Mutating a nanobody against an acetyltransferase

The target was an acetyltransferase, a ribosomal protein N-acetylase: MIRTKRLIIKPLTGDELKKHIASPEELANGMGLIPSQTLADENTKEAIINDLLPNLEDSNKDPLFYTMWMIIEKNKRAIVGGICFHGEPDKNGEIEIGYGTDYEYRNKGIMTEAIAGLIQWLKNDNRVKKIRAETEADNISSVRVLEKNHFNVFQSKDDSVILKLELK

The starting nanobody, numbered sequentially rather than by an antibody scheme, was: QVKLEESGGGLVQAGGSLRLSCAASGSLFFIIRTGWFRQAPGKEREFVADIKLGRGPTYYADSVKGRFTIYRDNYKNTVYLQMNSLKPEDTAVYYCNAKRFFRPREYWGQGTQVTVSS

Structure prediction before any mutation:
């Protein structure tokens, strides 16, 4: 669990992911939280069923790198978005992150703060040397979130951009 | 970014077979679904088949069920569409499509022509 000024960033267990698939509202309400619309969509459900849960069933995998991390705004008691890793660090120490913020919470510095907290947490893991993220080239807000966290553009192709941050 | 490149189209006689390939490159993490759509001249693009990431459940349009098979080669990051018992109605441009987790955007290939002659 990662804590920032406004946020709690909580990794879900396999059981919590199963509850989320069945009813995002019941999972959130059981935690005393307002549910996220972004985390409740069909693409998220498909990713949990077909990717996250199978990897979490593998006891040889570190579950913290194969689950969904829920972003919670403390004062509103609301789930405001999510972060996922694309597996454990590779042989070069590189990890990929993906993230989404509910529309109502965008442009309030929430994702910038969440990614900053995640970076500090990752610095304590000796396996992690660099972080990669990809976003649409015209998604100015997402690029700014990453640049504020000191990511640098690594590659621009057609309609997407890859940014990287060196940690070690 | 995800780049999708289709191949394997061509001209074939009715009753024949073709195998389409969709090679994916770029950032392949977070792809939750890869599939095929097709568009005949003057018609709307229609779903053909898809395969989900992970365990790989497959789904097919009724018009191709039993004749077409979608499958994945994990080593080549390539999704194939095996098309058997082709009919003139299968004539279309076939497009590869992929969807990423945490992004509303879908990715499309340039398309490959399949022409089935009587």
């Amino acid at each position: 669990m990662i804590r920032t000024k406004r946020l709690i960033i909580k990794p879900l267990t396999g059981d919590e992911l199963k509850k989320h698939i069945a009813s995002p509202e019941e999972l959130a309400n059981g935690m005393g939280l307002i549910p996220s619309q972004t985390l409740a969509d069909e693409n998220t459900k498909e990713a949990i069923i077909n990717d996250l849960l199978p990897n979490l069933e593998d006891s040889n995998k570190d579950p913290l790198f194969y689950t969904m991390w829920m972003i919670i705004e403390k004062n509103k008691r609301a789930i405001v978005g999510g972060i996922c890793f694309h597996g454990e660090p590779d042989k070069n120490g590189e990890i990929e992150i993906g993230y989404g913020t509910d529309y109502e919470y965008r442009n309030k510095g929430i994702m910038t703060e969440a990614i900053a907290g995640l970076i500090q947490w990752l610095k304590n893991d000796n396996r992690v040397k660099k972080i990669r993220a990809e976003t649409e080239a015209d998604n100015i807000s997402s690029v700014r979130v990453l640049e504020k966290n000191h990511f640098n553009v690594f590659q621009s192709k057609d309609d997407s951009v890859i940014l990287k941050l060196e940690l070690k | 970014q995800v780049k999708l490149e289709e191949s394997g189209g061509g001209l074939v006689q009715a009753g024949g077979s073709l195998r389409l390939s969709c090679a994916a490159s770029g950032s392949l993490f977070f792809i939750i679904r890869t599939g095929w759509f097709r568009q005949a001249p003057g018609k709307e693009r229609e779903f053909v088949a898809d395969i989900k990431l992970g365990r790989g459940p497959t789904y097919y349009a009724d018009s191709v069920k039993g004749r077409f098979t979608i499958y994945r080669d994990n080593y080549k990051n390539t999704v194939y569409l095996q098309m058997n018992s082709l009919k003139p109605e299968d004539t279309a441009v076939y497009y590869c499509n992929a969807k990423r987790f945490f992004r509303p955007r879908e990715y499309w290939g340039q398309g490959t022509q399949v022409t089935v002659s009587s």

All structures were computed, so every effect on binding is a prediction, not a measurement.

The first design combined F29I in CDR1 with F101G in CDR3. F29 had rested against target H86, E96 and R132, and F101 against target N43, T44, A47 and C84. For binding, the pair presumably made the nanobody inferior to the starting design, which remained the current lead. No reliable pose emerged. Lost nonpolar surface may have been responsible, but neither mutation could be singled out.

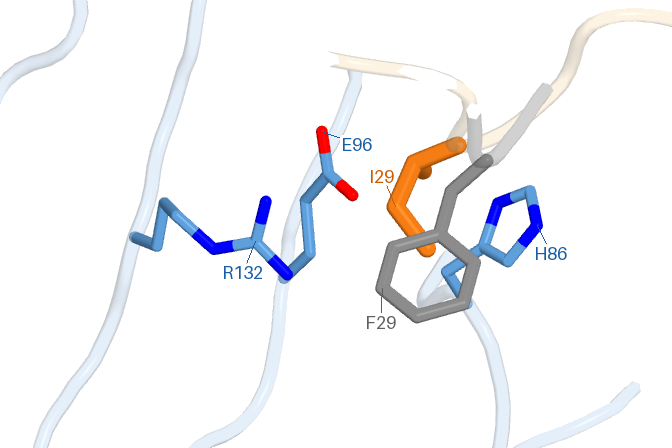
F29I overlaid on the earlier pose near target H86, E96 and R132, with the old side chain gray, the new one orange and target residues blue. Dashes in these pictures mark polar contacts in a single prediction; the text goes by what most predictions agree on, which may be fewer bonds.

L53A shortened a CDR2 leucine that lay against target D51. The variant was predicted to bind more strongly and became the current lead. The alanine only grazed target N50, so the benefit may have come from withdrawing a greasy group from a carboxylate that prefers water.

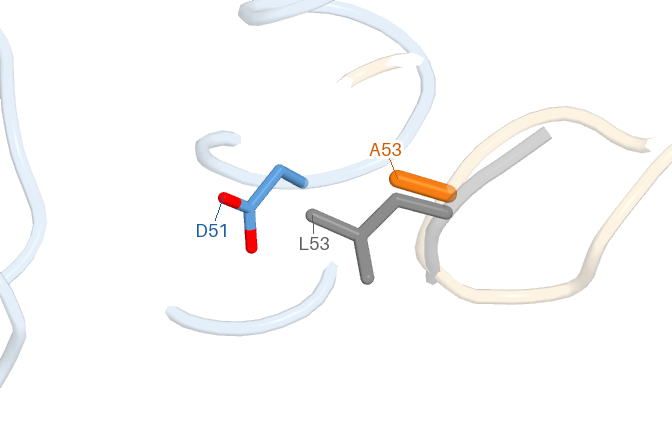
L53A beside target D51.

F30L replaced a CDR1 ring that touched target C84, F85, H86, E96, I97 and G98. The expected effect on affinity was beneficial, and the mutation was kept. Leucine retained C84 and H86 and reached target D51 and L52, while binder F29 gained target D51, Y66 and G87. The smaller side chain probably let the loop settle differently, outweighing hydrogen bonds lost by binder Q1 and S27.

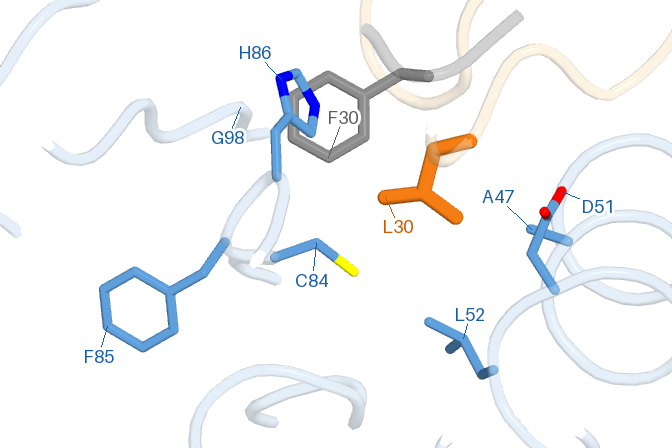
F30L among target D51, L52, C84 and H86.

I31T altered a CDR1 residue that only brushed target D51. This presumably left the binder inferior to the current lead, and it was dropped. Threonine brushed D51 too, but binder L30 lost target C84, suggesting that isoleucine had helped to position its neighbor.

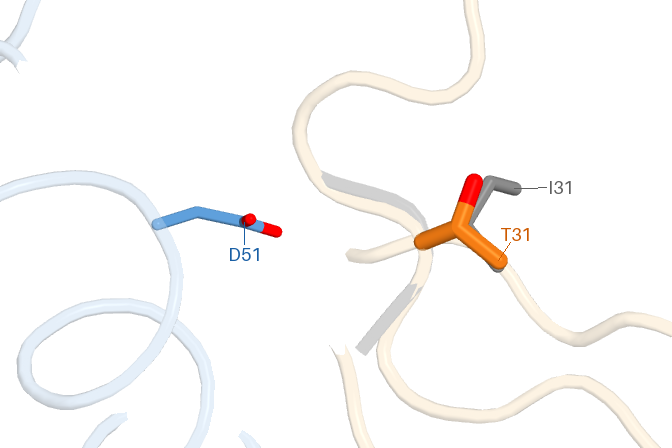
I31T near target D51.

G56R added a long, charged side chain in CDR2, where glycine had scarcely touched target N50. Modeled binding was weaker, and the current lead stood. Arginine found no lasting partner, and despite new CDR3 contacts, binder K52 lost its salt bridge to target E46. The loop may have needed glycine's backbone freedom.

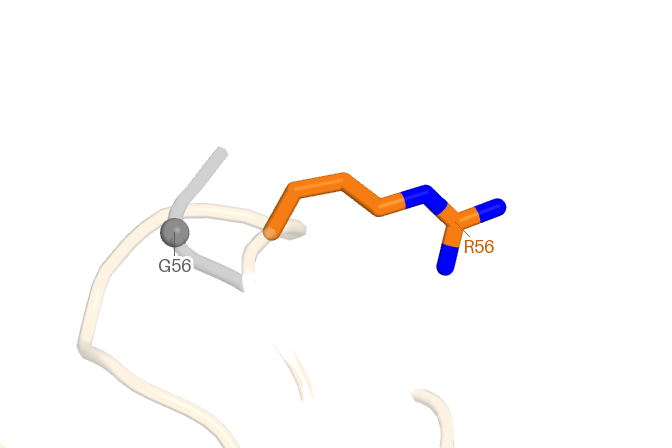
G56R, with the old binder overlaid on the new pose and no target residue close enough to draw.

R103M and Y107H came together in CDR3, where R103 formed a salt bridge and Y107 a hydrogen bond with target E134. The predicted effect on affinity was detrimental, and neither was kept. Methionine lay against target H86 and E96, while histidine hardly reached E134. Losing the polar bonds to that glutamate was a likely cost, though the mutations' shares were unclear.

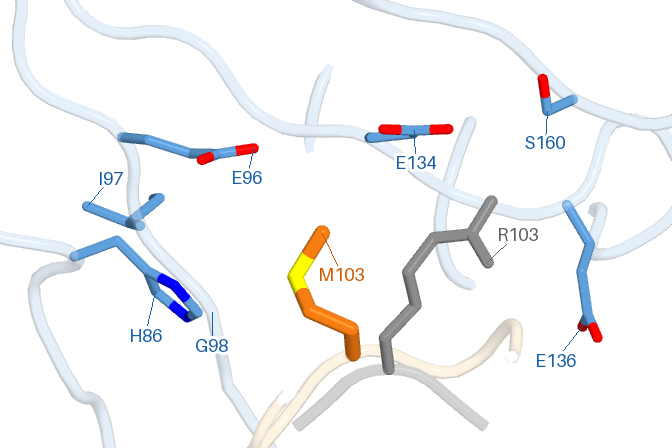
R103M near target H86, E96 and E134.

R55T replaced a CDR2 arginine that had no stable target contact in the current lead. The resulting binder was presumably superior and took over the lead. Threonine made no stable contact either, and binder F29 lost target G87, so the contacts did not explain the gain.

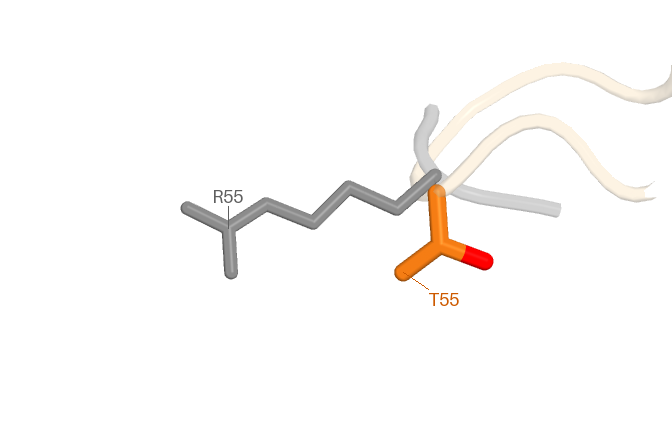
R55T, with no target residue close enough to draw.

The next design paired I32V in CDR1 with F101L in CDR3. I32 touched the target helix at N43, E46 and A47, and F101 touched target N43, T44, A47 and C84. The variant was computed to bind more strongly, and both mutations were carried forward. The new residues held the same helix contacts, although position 101 gave up C84, and binder T55 now hydrogen-bonded to target E46. Slimmer side chains perhaps let the helix sit closer to CDR2, but neither mutation was tested alone.

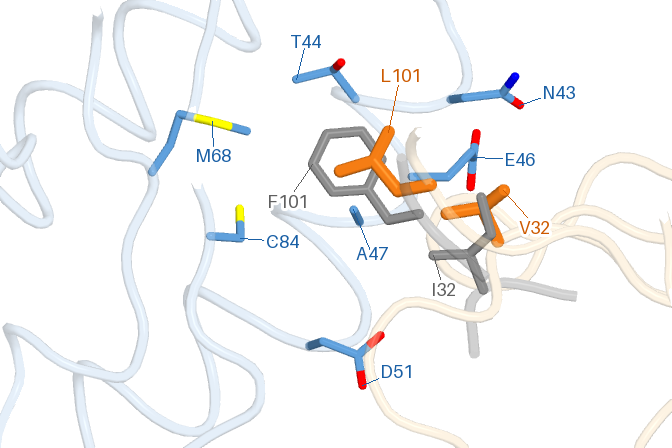
F101L and I32V near target N43, T44, E46 and A47.

G54P in CDR2 was combined with F102L in CDR3. The G54 backbone hydrogen-bonded to target E46, and F102 nestled among target T38, L39, M68, G82, G98, Y99 and G100. The expected effect on affinity was severely detrimental, and the pair was discarded. Proline, which has no amide hydrogen to donate, lay against target N50, and the backbone bonds from positions 54 and 55 to E46 vanished. Leucine lost several pocket contacts, including T38, L39 and M68. Either change could have accounted for the decline.

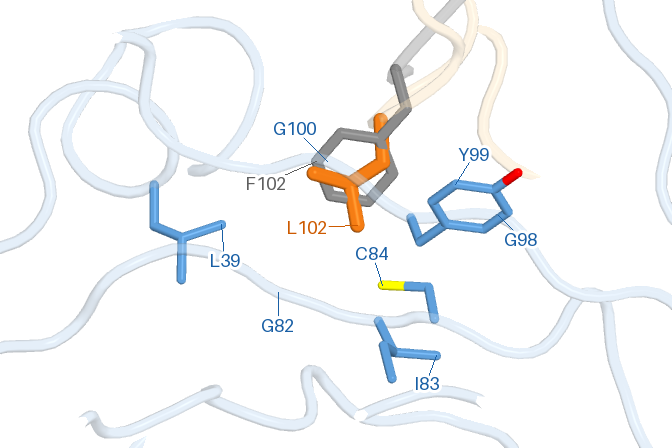
F102L among target L39, C84, G98 and Y99.

P57I changed a CDR2 proline with no persistent target contact. It presumably made the binder superior to the current lead and was adopted. Isoleucine also stayed clear of the target. An effect on loop shape was possible, but the contacts offered no explanation.

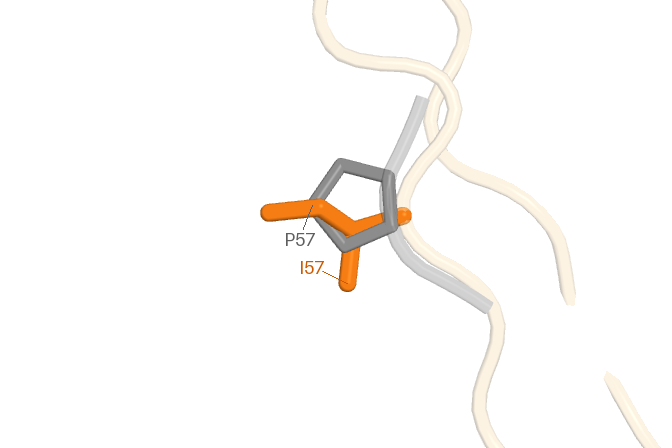
P57I, with no target residue near enough to draw.

P104T replaced a CDR3 proline that leaned on target E136. The variant was predicted to bind about as strongly as the current lead, which was retained. Threonine hydrogen-bonded to E136 through backbone and side chain, while binder Q1 lost target I162. The new bonds may merely have repaid the cost of shedding water and losing proline's rigidity.

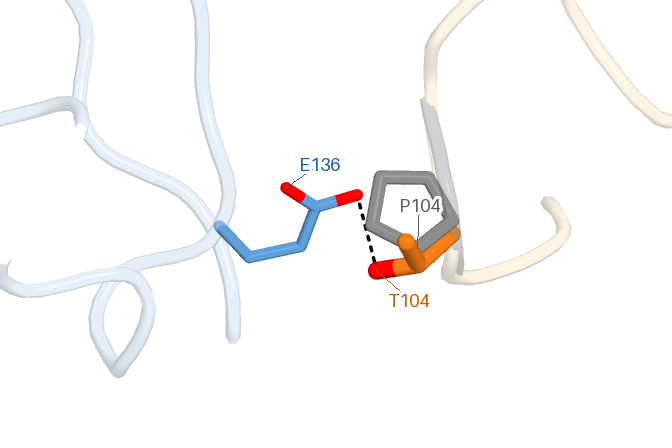
P104T beside target E136.

F102M put a flexible chain in place of the CDR3 ring seated between target T38, L39 and M68 and the strand residues around G98. The computed effect on affinity was unfavorable, and phenylalanine stayed. Methionine kept target G82, C84, G98 and Y99 but lost T38, L39, M68 and G100, and binder R103 and R105 lost salt bridges. The broad ring probably both filled the pocket and steadied the loop.

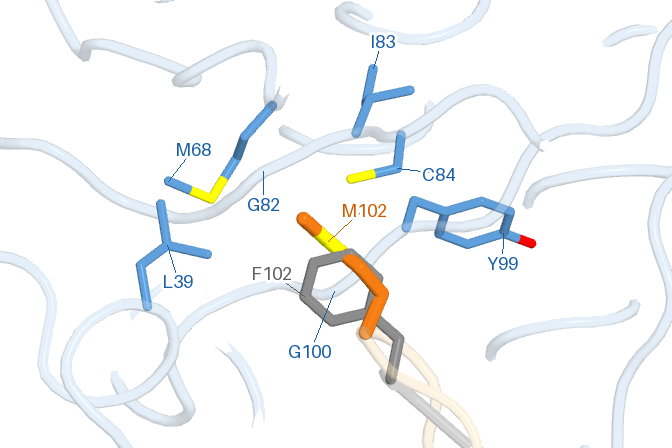
F102M among target L39, M68, C84 and Y99.

L101R introduced a charge where the CDR3 leucine lay along target N43, T44 and A47. This presumably made the binder far inferior, leaving the current lead unchanged. The complex could not be modeled with confidence. A long, charged side chain probably could not fit this close-packed patch of helix.

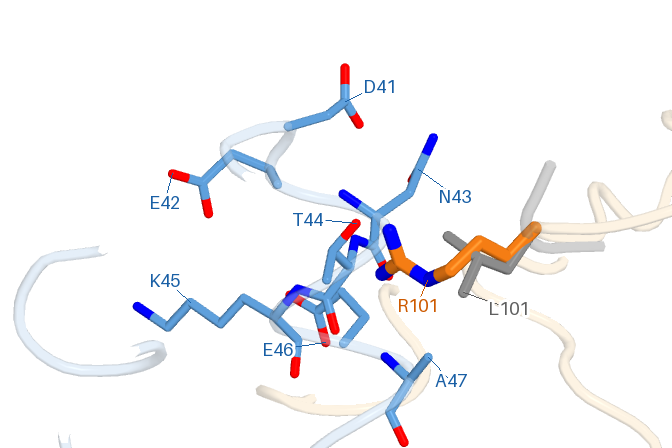
L101R overlaid on the earlier pose, near target N43, T44 and A47.

R33L replaced a CDR1 arginine that had no lasting contact with the target in the current lead. The variant was predicted to bind much more weakly and was set aside. Leucine made no lasting contact either, and binder F102 lost target T38. So small a change hardly explained the drop, although R33 may have supported the binding loops.

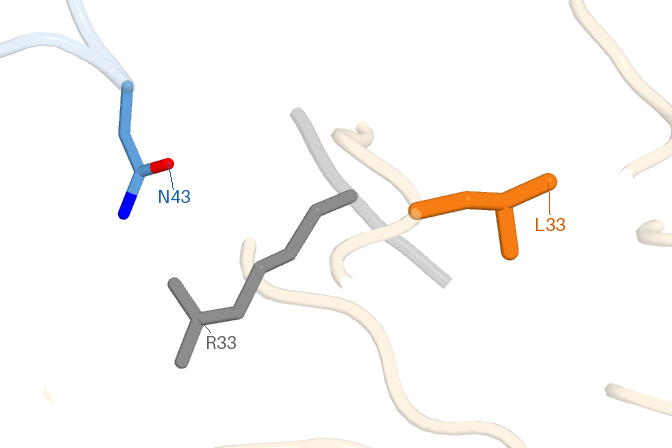
R33L near target N43.

R103L, in CDR3, removed an arginine that lay across target E134, T135 and E136 and formed salt bridges with the glutamates. The expected effect on affinity was detrimental, and the current lead held. Leucine kept only T135, and binder L30 lost target D51 and L52. As with the earlier methionine, an uncharged chain seemed a poor match for this acidic patch.

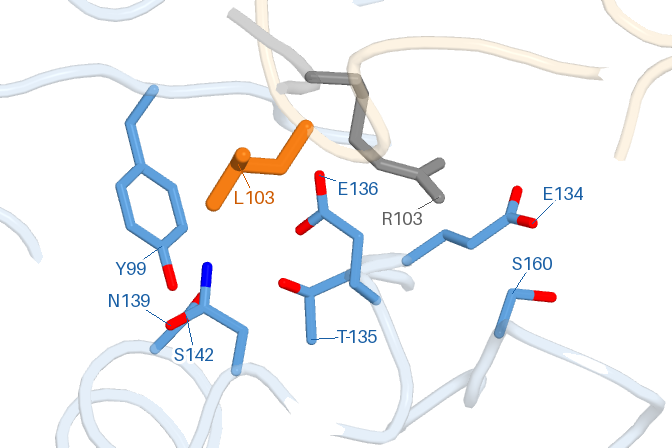
R103L beside target E134, T135 and E136.

Y107R changed a CDR3 tyrosine that now only grazed target E134. The binder was presumably inferior to the current lead, and the mutation was not retained. Arginine formed a salt bridge with target D159, but binder L30 lost target D51 and L52, and binder R100 lost target H86. The added charge pairing apparently did not compensate for looser packing elsewhere.

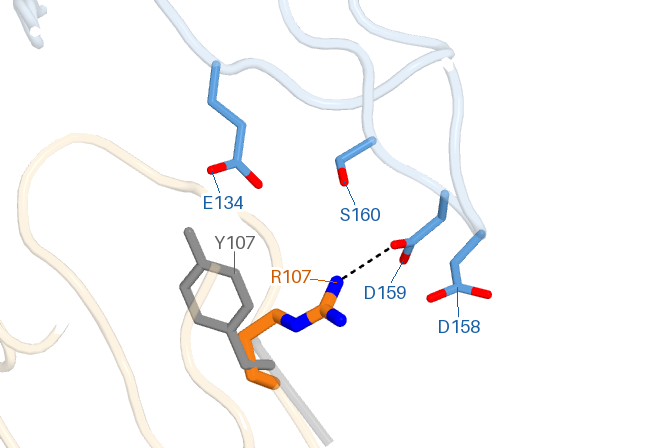
Y107R near target E134 and D159.

F102S exchanged the CDR3 ring, enclosed by target residues including L39, M68, C84 and Y99, for a small polar group. Modeled binding was far weaker, and the mutation was rejected. No dependable pose was found. Serine probably left the pocket largely empty, consistent with the poorer filling by leucine and methionine.

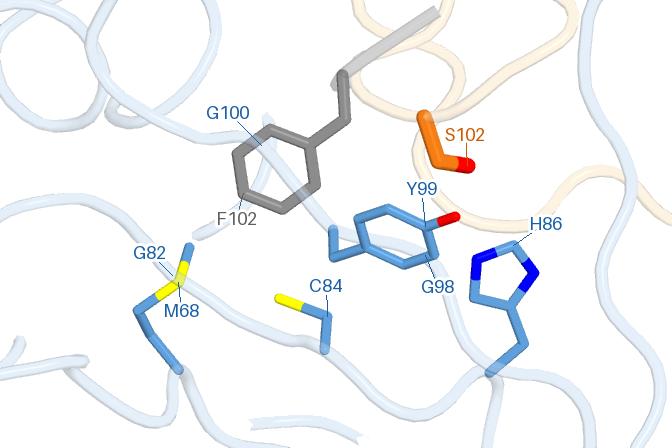
F102S overlaid on the earlier pose, among target M68, C84, G98 and Y99.

The best design overall, predicted to bind far better than the start, carried F30L, I32V, L53A, R55T, P57I and F101L: QVKLEESGGGLVQAGGSLRLSCAASGSLFLIVRTGWFRQAPGKEREFVADIKAGTGITYYADSVKGRFTIYRDNYKNTVYLQMNSLKPEDTAVYYCNAKRLFRPREYWGQGTQVTVSS

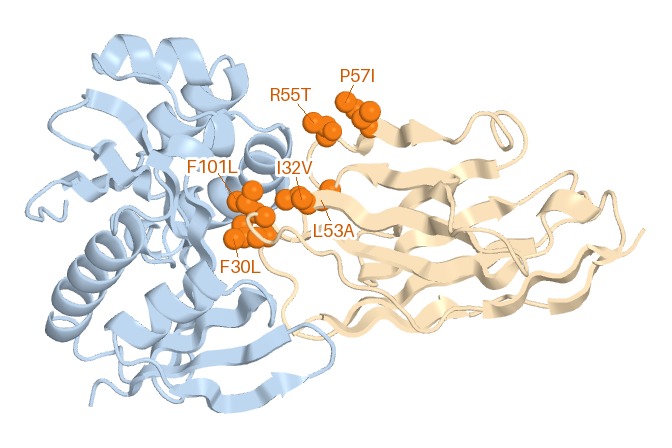
The final complex, with the target pale blue, the binder pale orange and side chains that differ from the start as orange spheres.

The predictions favor a binder anchored by phenylalanine at 102, filling the target pocket formed by T38, L39, M68, G82, C84 and G98 to G100. Around it they favor moderate nonpolar side chains: leucine at 30 against target D51, L52, C84 and H86, beside binder F29, and valine at 32 with leucine at 101, tested only together, against the target helix from N43 to A47. The acidic target patch of E134, E136, D138 and D159 appears to want arginine at 103, accompanied by binder R105. In CDR2 they favor alanine at 53, glycine at 54 and 56, threonine at 55 and isoleucine at 57, with 54 and 55 hydrogen-bonding to target E46.

They argue against a smaller or more flexible residue at 102, an uncharged one at 103, and arginine at 56, 101 or 107. Binder I31 and R33 also seem best preserved, despite making little direct contact with the target.